# Mutating a nanobody against a Chloroflexota ABM domain protein

The surface this nanobody covers pairs a helix with a neighbouring strand and mixes hydrophobic side chains with acidic ones. It belongs to an ABM domain-containing protein from Chloroflexota. Every structure and binding change here is computed from modelled interfaces, and none is measured.

Target sequence: MISLHVYFNPKSGHEKSLENGISEKWITAMAKQKGFLKAVLLKKFEDSSLIKAGGKTPENVFEVISYWNSEEERLAWVAKPIHDQVFNPLIEISEEVSFTLQNVKHVWKF

Starting nanobody: QVQLQESGGGLVQAGGSLRLTCALSERLSSSYLLGWFRQPPGKEREFVASLYGSEGVTHYTDSVKGRFTISRDNAENTLYLQMNSLKTEDTAVYYCAASRIVVSRKEKRYDYWGQGTQVTVSS

Predicted structure:
């Protein structure tokens, strides 16, 4: 099991449209794919609230974490035309987009 | 390792055209962000254009929109910048660059750089 972490900063005036495109188009298509397990859309805390809590301010406005059974299945998704159809519009309205991959070592449920 | 080498710079009259080429020494996947930057005389290096993905999502700085075109040839492992309707303000050293991110206009986000090629636009 792996996690994909995608970090987004929208262009000025595009925050709402980016959030909507992530949830309504990109995640909706991703959730139909073989090997998809779950996804989480995160938005950073307001800077003042995060500073009060003693946390580091992230550089991104949004983070999407998706969990996959394998990297092979995630790459099969990335290779499909539908992937670019739902993801490329997000790139176009973003100032910065980056990603990383992690291995999921253990999951705790309480 | 990714290594980049620009060519195609030179002297051209205003209104003319020039095509810059960036040879890439390694196989590049569609997951690399490719870009062009330029450094005008006495100024800081500035973003010109970028290209990401197999369908080629592009970004351009406003001053070059409609005149410059970024493109790639995957079979030849080559990045291009087609520059049309050149102006004296386009005089600069042009750099190709690459990054493992998806999009940014900030030079600090690009990890691999060519050595630059001089473009001089005369009136």

Numbering runs sequentially along each chain, without an antibody scheme. At the start, the binder's CDR2 residues Y52, V57 and H59 gather around target I91 on the helix. CDR3 follows the target strand, where binder V102 and V103 make backbone hydrogen bonds with V97. Binder S104, K106 and R109 all reach target E96.

## Step 1: E55V

E to V at binder position 55 yields a binder predicted to be tighter. The CDR2 glutamate has no steady contact, while valine grazes target D84 and N88. Removing a negative charge near D84 may matter more than this faint touch. V55 is carried forward.

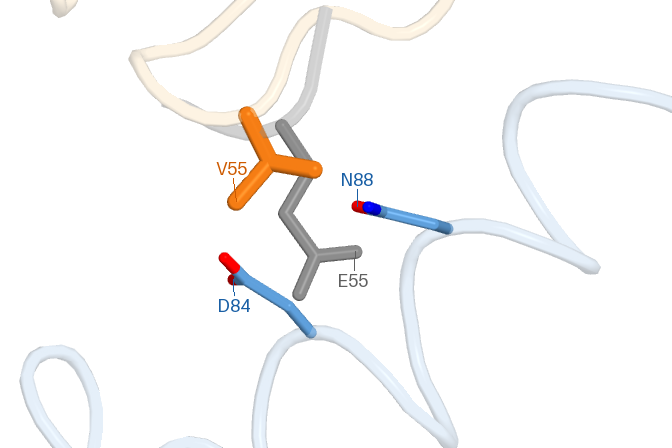
E55V beside target D84 and N88, with the old side chain gray, the new one orange and target residues blue. These views use one predicted model apiece and draw its polar contacts as dashes; the discussion ignores those that don't recur across predictions.

## Step 2: V102I

V to I at position 102 brings a predicted loss in affinity. Isoleucine keeps valine's backbone hydrogen bond and its packing against target I91, V97 and F99, and also reaches F87. The added contact does not explain the loss, though this hydrophobic patch may already be snug around valine. V102 stays.

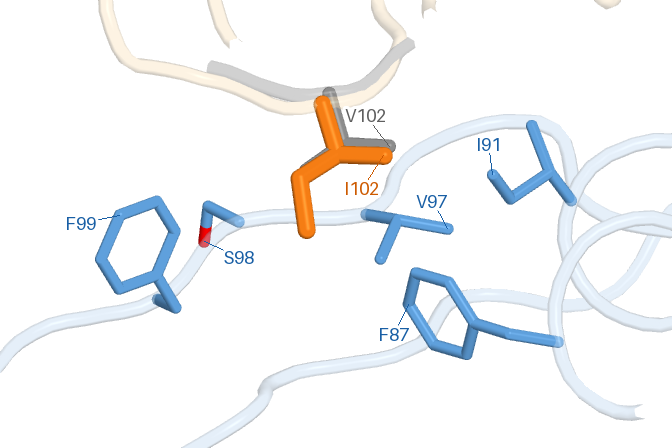
V102I with target F87, I91, V97 and F99.

## Step 3: R109G

With R to G at position 109, predicted affinity falls sharply. The CDR3 arginine forms salt bridges with target E59 and E96, which glycine cannot replace. The variant has no reliable modelled pose and is dropped.

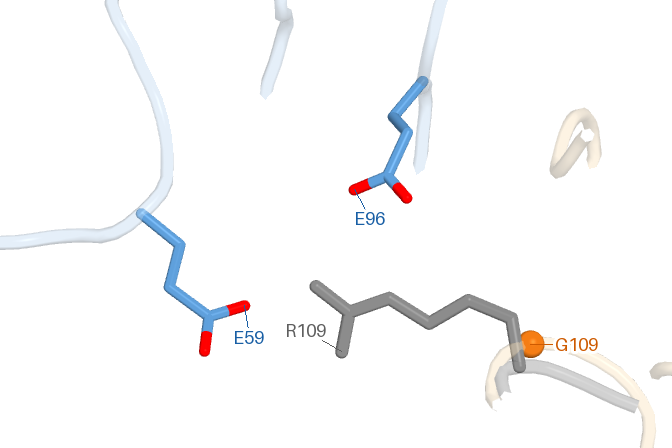
R109G, laid onto the earlier design's pose, with target E59 and E96.

## Step 4: R109N

R to N at position 109 is predicted to be very detrimental to binding, and again the placement is uncertain. Asparagine can hydrogen-bond, but it is short and neutral, so the likely cost is the same two salt bridges to the target. R109 stays.

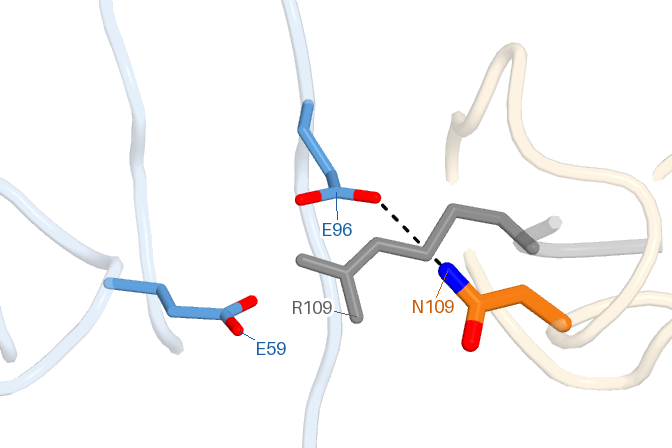
R109N with target E59 and E96.

## Step 5: I101V

The change from I to V at position 101 is about neutral for predicted binding. Both side chains rest against target S98, suggesting that isoleucine's extra carbon adds little. Binder S104 stops packing against target E96, at no evident cost. I101 is retained.

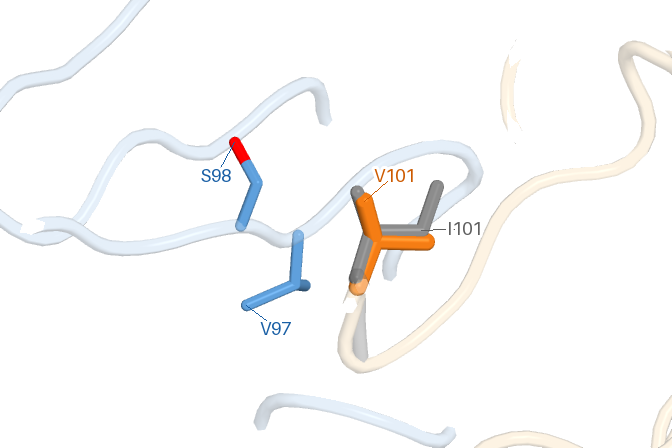
I101V with target V97 and S98.

## Step 6: S54R

With S to R at position 54, the modelled interface is likely better than that of the best design so far. Serine makes no lasting contact from this CDR2 position. Arginine reaches the target, forming a salt bridge with D84, hydrogen-bonding to the V78 backbone and lying against A79. Its length and charge appear well suited to this acidic spot. R54 is carried forward.

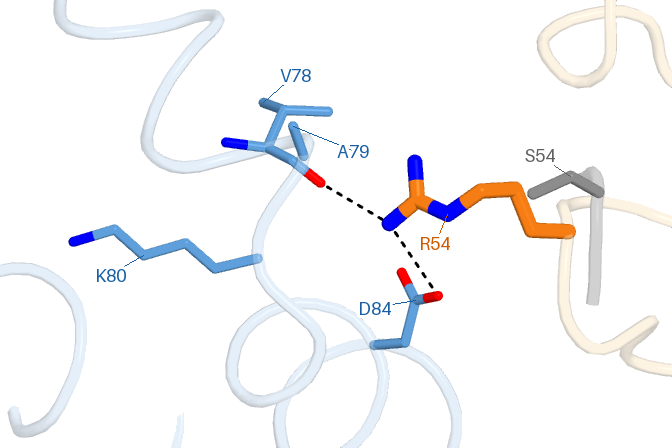
S54R with target V78, A79, K80 and D84.

## Step 7: R109G with R54 present

R to G at position 109 yields a much looser predicted binder, with no dependable pose. The new CDR2 contacts apparently cannot make up for losing the bridges to target E59 and E96. The mutation is dropped.

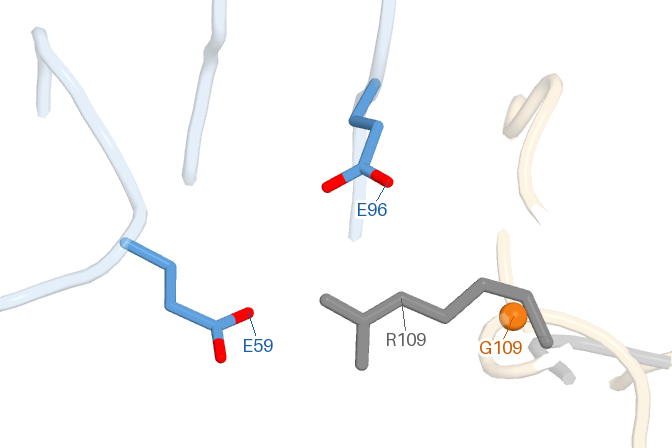
R109G with target E59 and E96.

## Step 8: V103Q and R109N

V to Q at position 103, together with R to N at position 109, gives a computed gain in affinity. Glutamine keeps the backbone hydrogen bond and packing with target V97 but gives up valine's contacts with I91 and E96. N109 only brushes target E96, replacing two salt bridges. Binder K106 also loses its bridge to E96, and S104 its packing there.

These losses do not explain a gain. The contrast with step 4 suggests that the effect of N109 depends on the rest of the binder. Both mutations are carried forward.

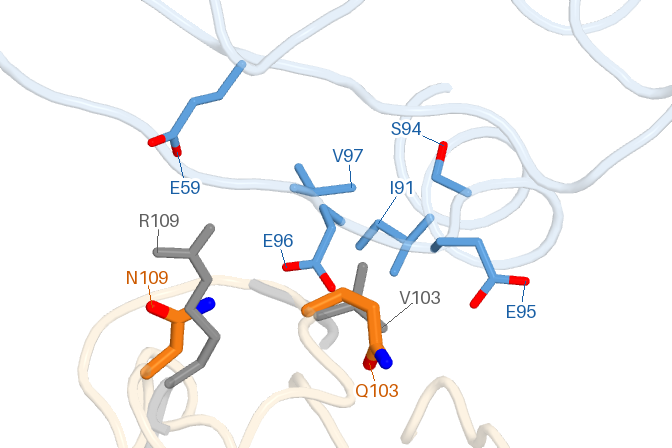
V103Q and R109N with target E59, I91, E95, E96 and V97.

## Step 9: Q103V

With Q to V at position 103, predicted affinity drops steeply. Valine regains target I91 and E96, and binder K106 recovers its salt bridge, so the contacts again offer no explanation. This reversal does isolate position 103: alongside N109, glutamine is strongly preferred, perhaps because a polar side chain suits the acidic surroundings. Q103 stays.

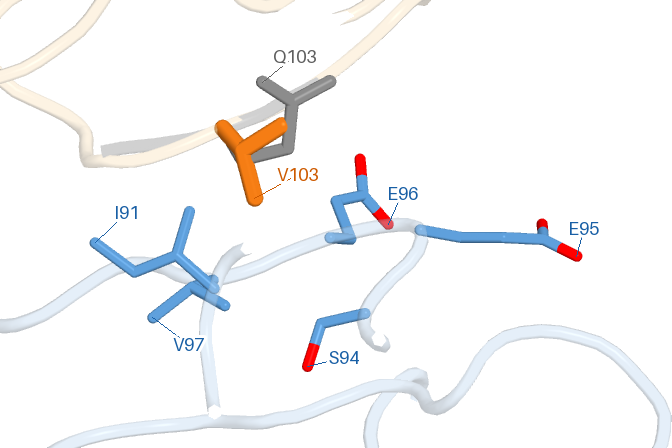
Q103V with target I91, E95, E96 and V97.

## Step 10: I101Y and N109K

I to Y at position 101, with N to K at position 109, is predicted to benefit binding. Tyrosine keeps the contact with target S98 and extends to E96, while lysine restores the salt bridges to target E59 and E96. Binder H59 now packs against target E92, and binder S104 against E96. A broad ring and a restored positive charge could both help, and their shares cannot be separated. Both are carried forward.

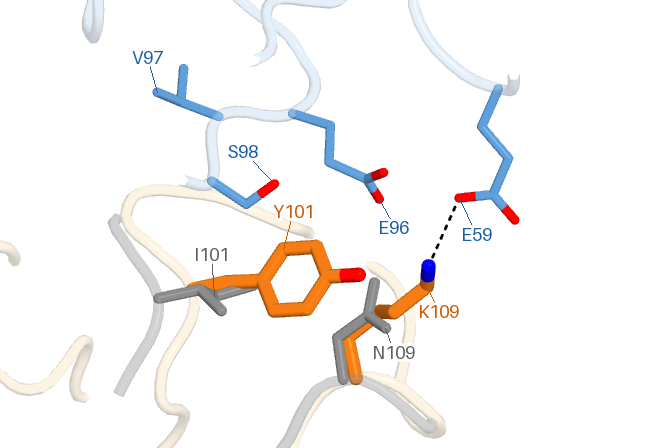
I101Y and N109K with target E59, E96, V97 and S98.

## Step 11: S104Y

The change from S to Y at position 104 badly hurts predicted binding. Tyrosine still touches target E96 but lacks serine's hydrogen bond to it. Binder Y101 loses its E96 contact and K109 loses both salt bridges, suggesting that the ring crowds out its neighbours. S104 stays.

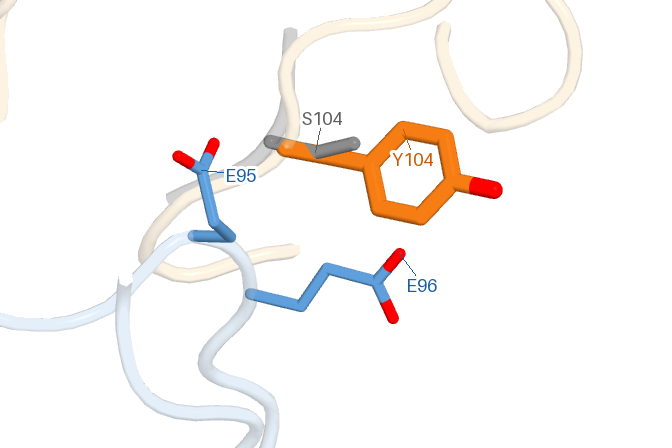
S104Y with target E95 and E96.

## Step 12: V57Y

With Y replacing V at position 57, the modelled interface is likely far worse than that of the best design so far. Valine sits against target N88, I91 and E92, and tyrosine keeps only the last two. Binder Q103 picks up target I91, but binder H59 loses its packing and hydrogen bond there, and R54 leaves target A79. The larger side chain probably shifts CDR2 on the helix. V57 stays.

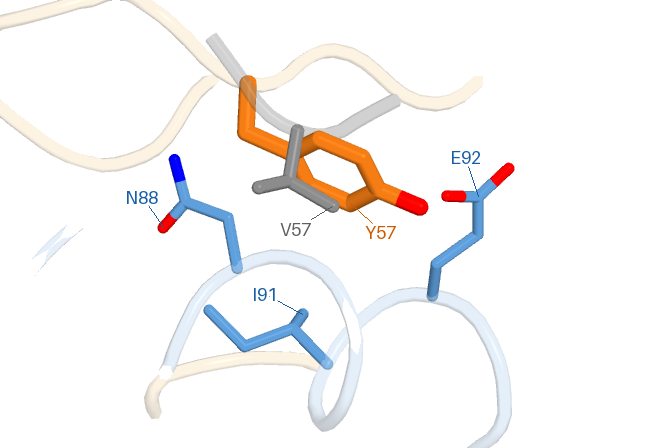
V57Y with target N88, I91 and E92.

## Step 13: Q103S and K106Y

Q to S at position 103, with K to Y at position 106, yields a much weaker predicted binder. Serine preserves the contacts with target V97, and tyrosine packs against E96, which lysine only skims. However, binder Y101 loses target E96, and binder H59 loses target E92 and its hydrogen bond to the S94 backbone. Either the shorter side chain or the new ring could unsettle the loops. Neither is kept.

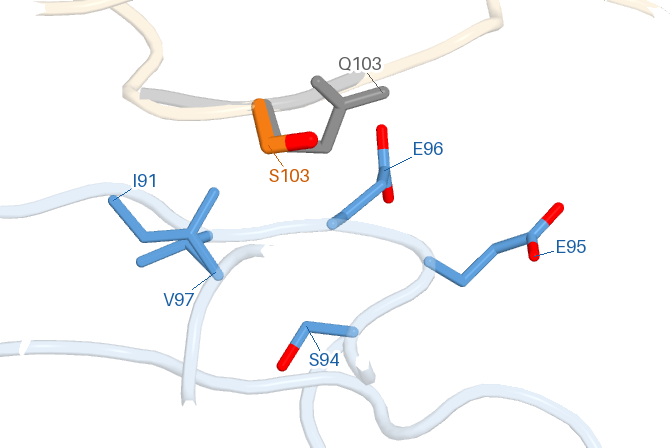
Q103S with target I91, S94, E95, E96 and V97.

## Step 14: K109E

K to E at position 109 brings a large computed loss in affinity. Two salt bridges give way to a negative charge close to target E96, so repulsion is a likely cause. Binder S104 also loses its hydrogen bond and packing with E96. New contacts to E96 from binder Q103 and a K106 salt bridge do not compensate. K109 stays.

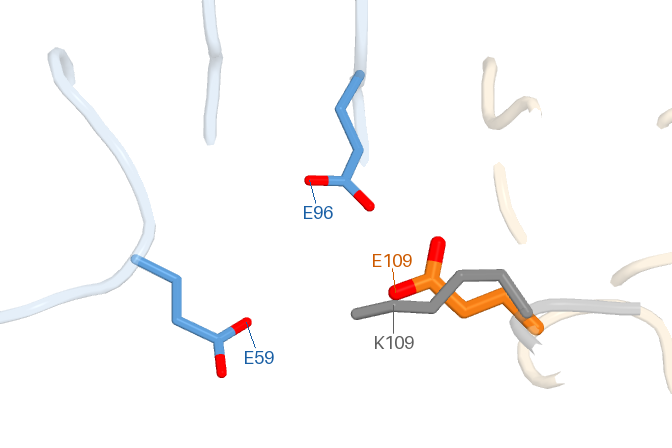
K109E with target E59 and E96.

## Step 15: V57Q and Y101I

With V to Q at position 57 and Y to I at position 101, predicted affinity falls a long way. No trustworthy pose emerges, so the new contacts are unknown. The pair removes valine from the target helix and tyrosine from target E96 and S98, and either could be responsible. Both mutations are dropped.

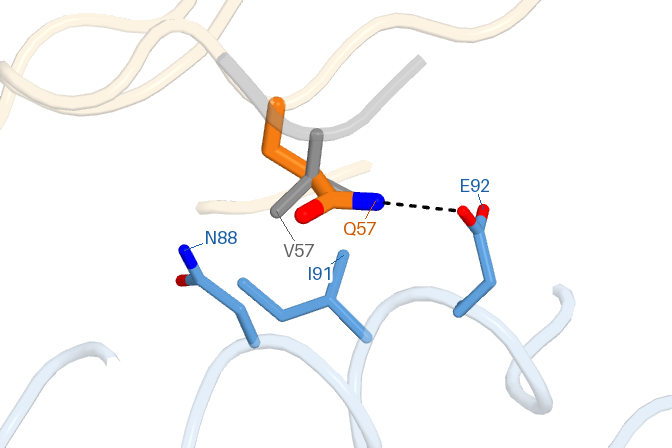
V57Q with target N88, I91 and E92.

## Step 16: V57Y and Q103Y

V to Y at position 57, with Q to Y at position 103, is predicted to be highly detrimental. Y57 hydrogen-bonds to target D84 and N88 but leaves E92. Y103 keeps the backbone bond to target V97 while its packing moves to I91, S94 and E95. Meanwhile, binder Y52 loses target I91, and R54 loses V78 and A79. The rings seem to make their contacts at the expense of existing ones, and neither is kept.

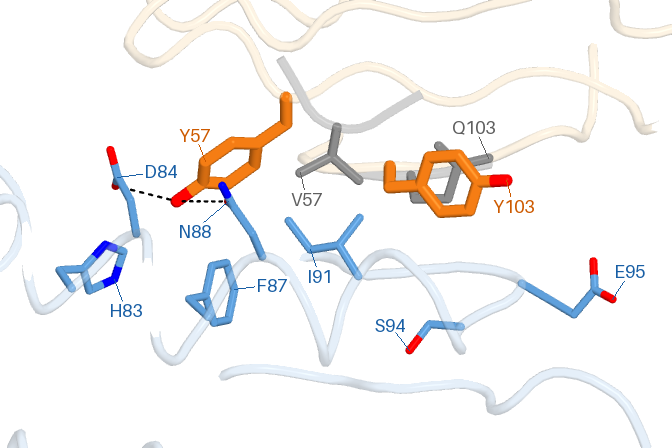
V57Y and Q103Y with target D84, N88, I91, S94 and E95.

## Step 17: V57P and S104R

Changing V to P at position 57 and S to R at position 104 greatly hurts predicted binding. Proline touches the same target residues as valine, and arginine trades serine's hydrogen bond for a salt bridge with target E96. Binder S31 gains target F99 and binder G56 gains N88, but binder H59 loses I91 and E92. Proline's rigid backbone may reshape CDR2, although arginine's bulk could also contribute. The pair is dropped.

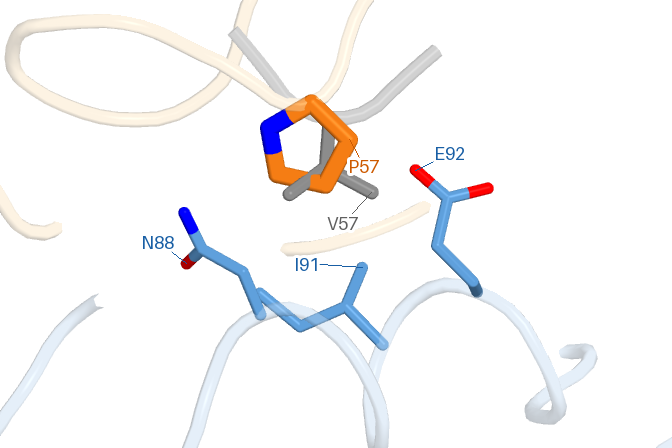
V57P with target N88, I91 and E92.

## Step 18: Y101R and S104G

With Y to R at position 101 and S to G at position 104, the predicted interface is likely much poorer than that of the best design so far. The pose is too uncertain to read. Losing the ring over target E96 and S98, or the serine hydrogen bond to E96, could account for this. Neither mutation is kept.

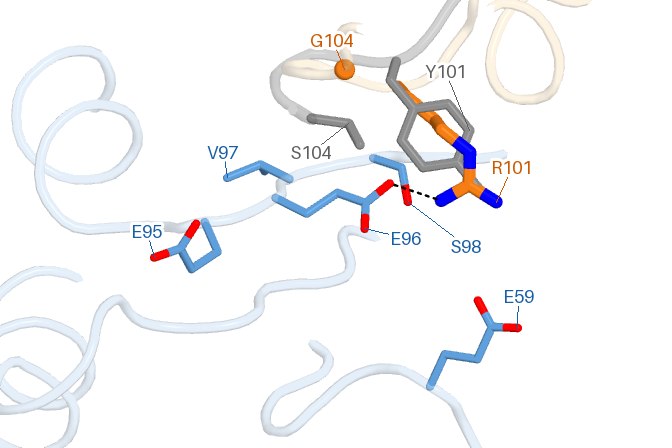
Y101R and S104G with target E59, E96, V97 and S98.

## What this target wants from a binder

The best design overall comes from step 10 and carries S54R, E55V, I101Y, V103Q and R109K. Its modelled interface is confident, and it is predicted to bind far better than the starting nanobody.

Final nanobody: QVQLQESGGGLVQAGGSLRLTCALSERLSSSYLLGWFRQPPGKEREFVASLYGRVGVTHYTDSVKGRFTISRDNAENTLYLQMNSLKTEDTAVYYCAASRYVQSRKEKKYDYWGQGTQVTVSS

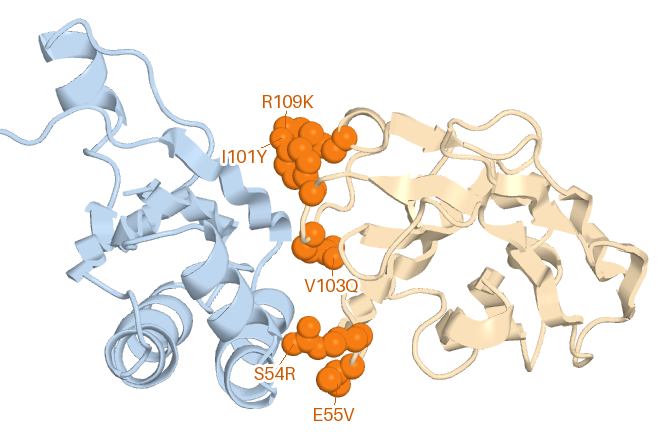
The final complex, with the target pale blue, the binder pale orange and side chains that differ from the start as orange spheres.

Along the helix, the predictions favor arginine at binder position 54 to reach target D84, valine over glutamate at 55, and a compact valine at 57. Binder Y52 and H59, never varied here, complete the contacts around target I91.

Along the strand, they favor backbone pairing with target V97, using valine at binder position 102 and glutamine at 103, although the contacts leave glutamine's advantage unexplained. Around target E96, they favor a small hydrogen-bonding serine at binder 104 and a long positive side chain at 109 that also reaches target E59. Tyrosine at 101 accompanies that lysine in the best design, while neutral asparagine at 109 succeeds only alongside Q103.

The predictions argue against glycine or glutamate at binder position 109, isoleucine at 102, and tyrosine at 57 or 104. They also caution against judging a mutation by its own new contacts, since several that add some cost their neighbours a hold on the target.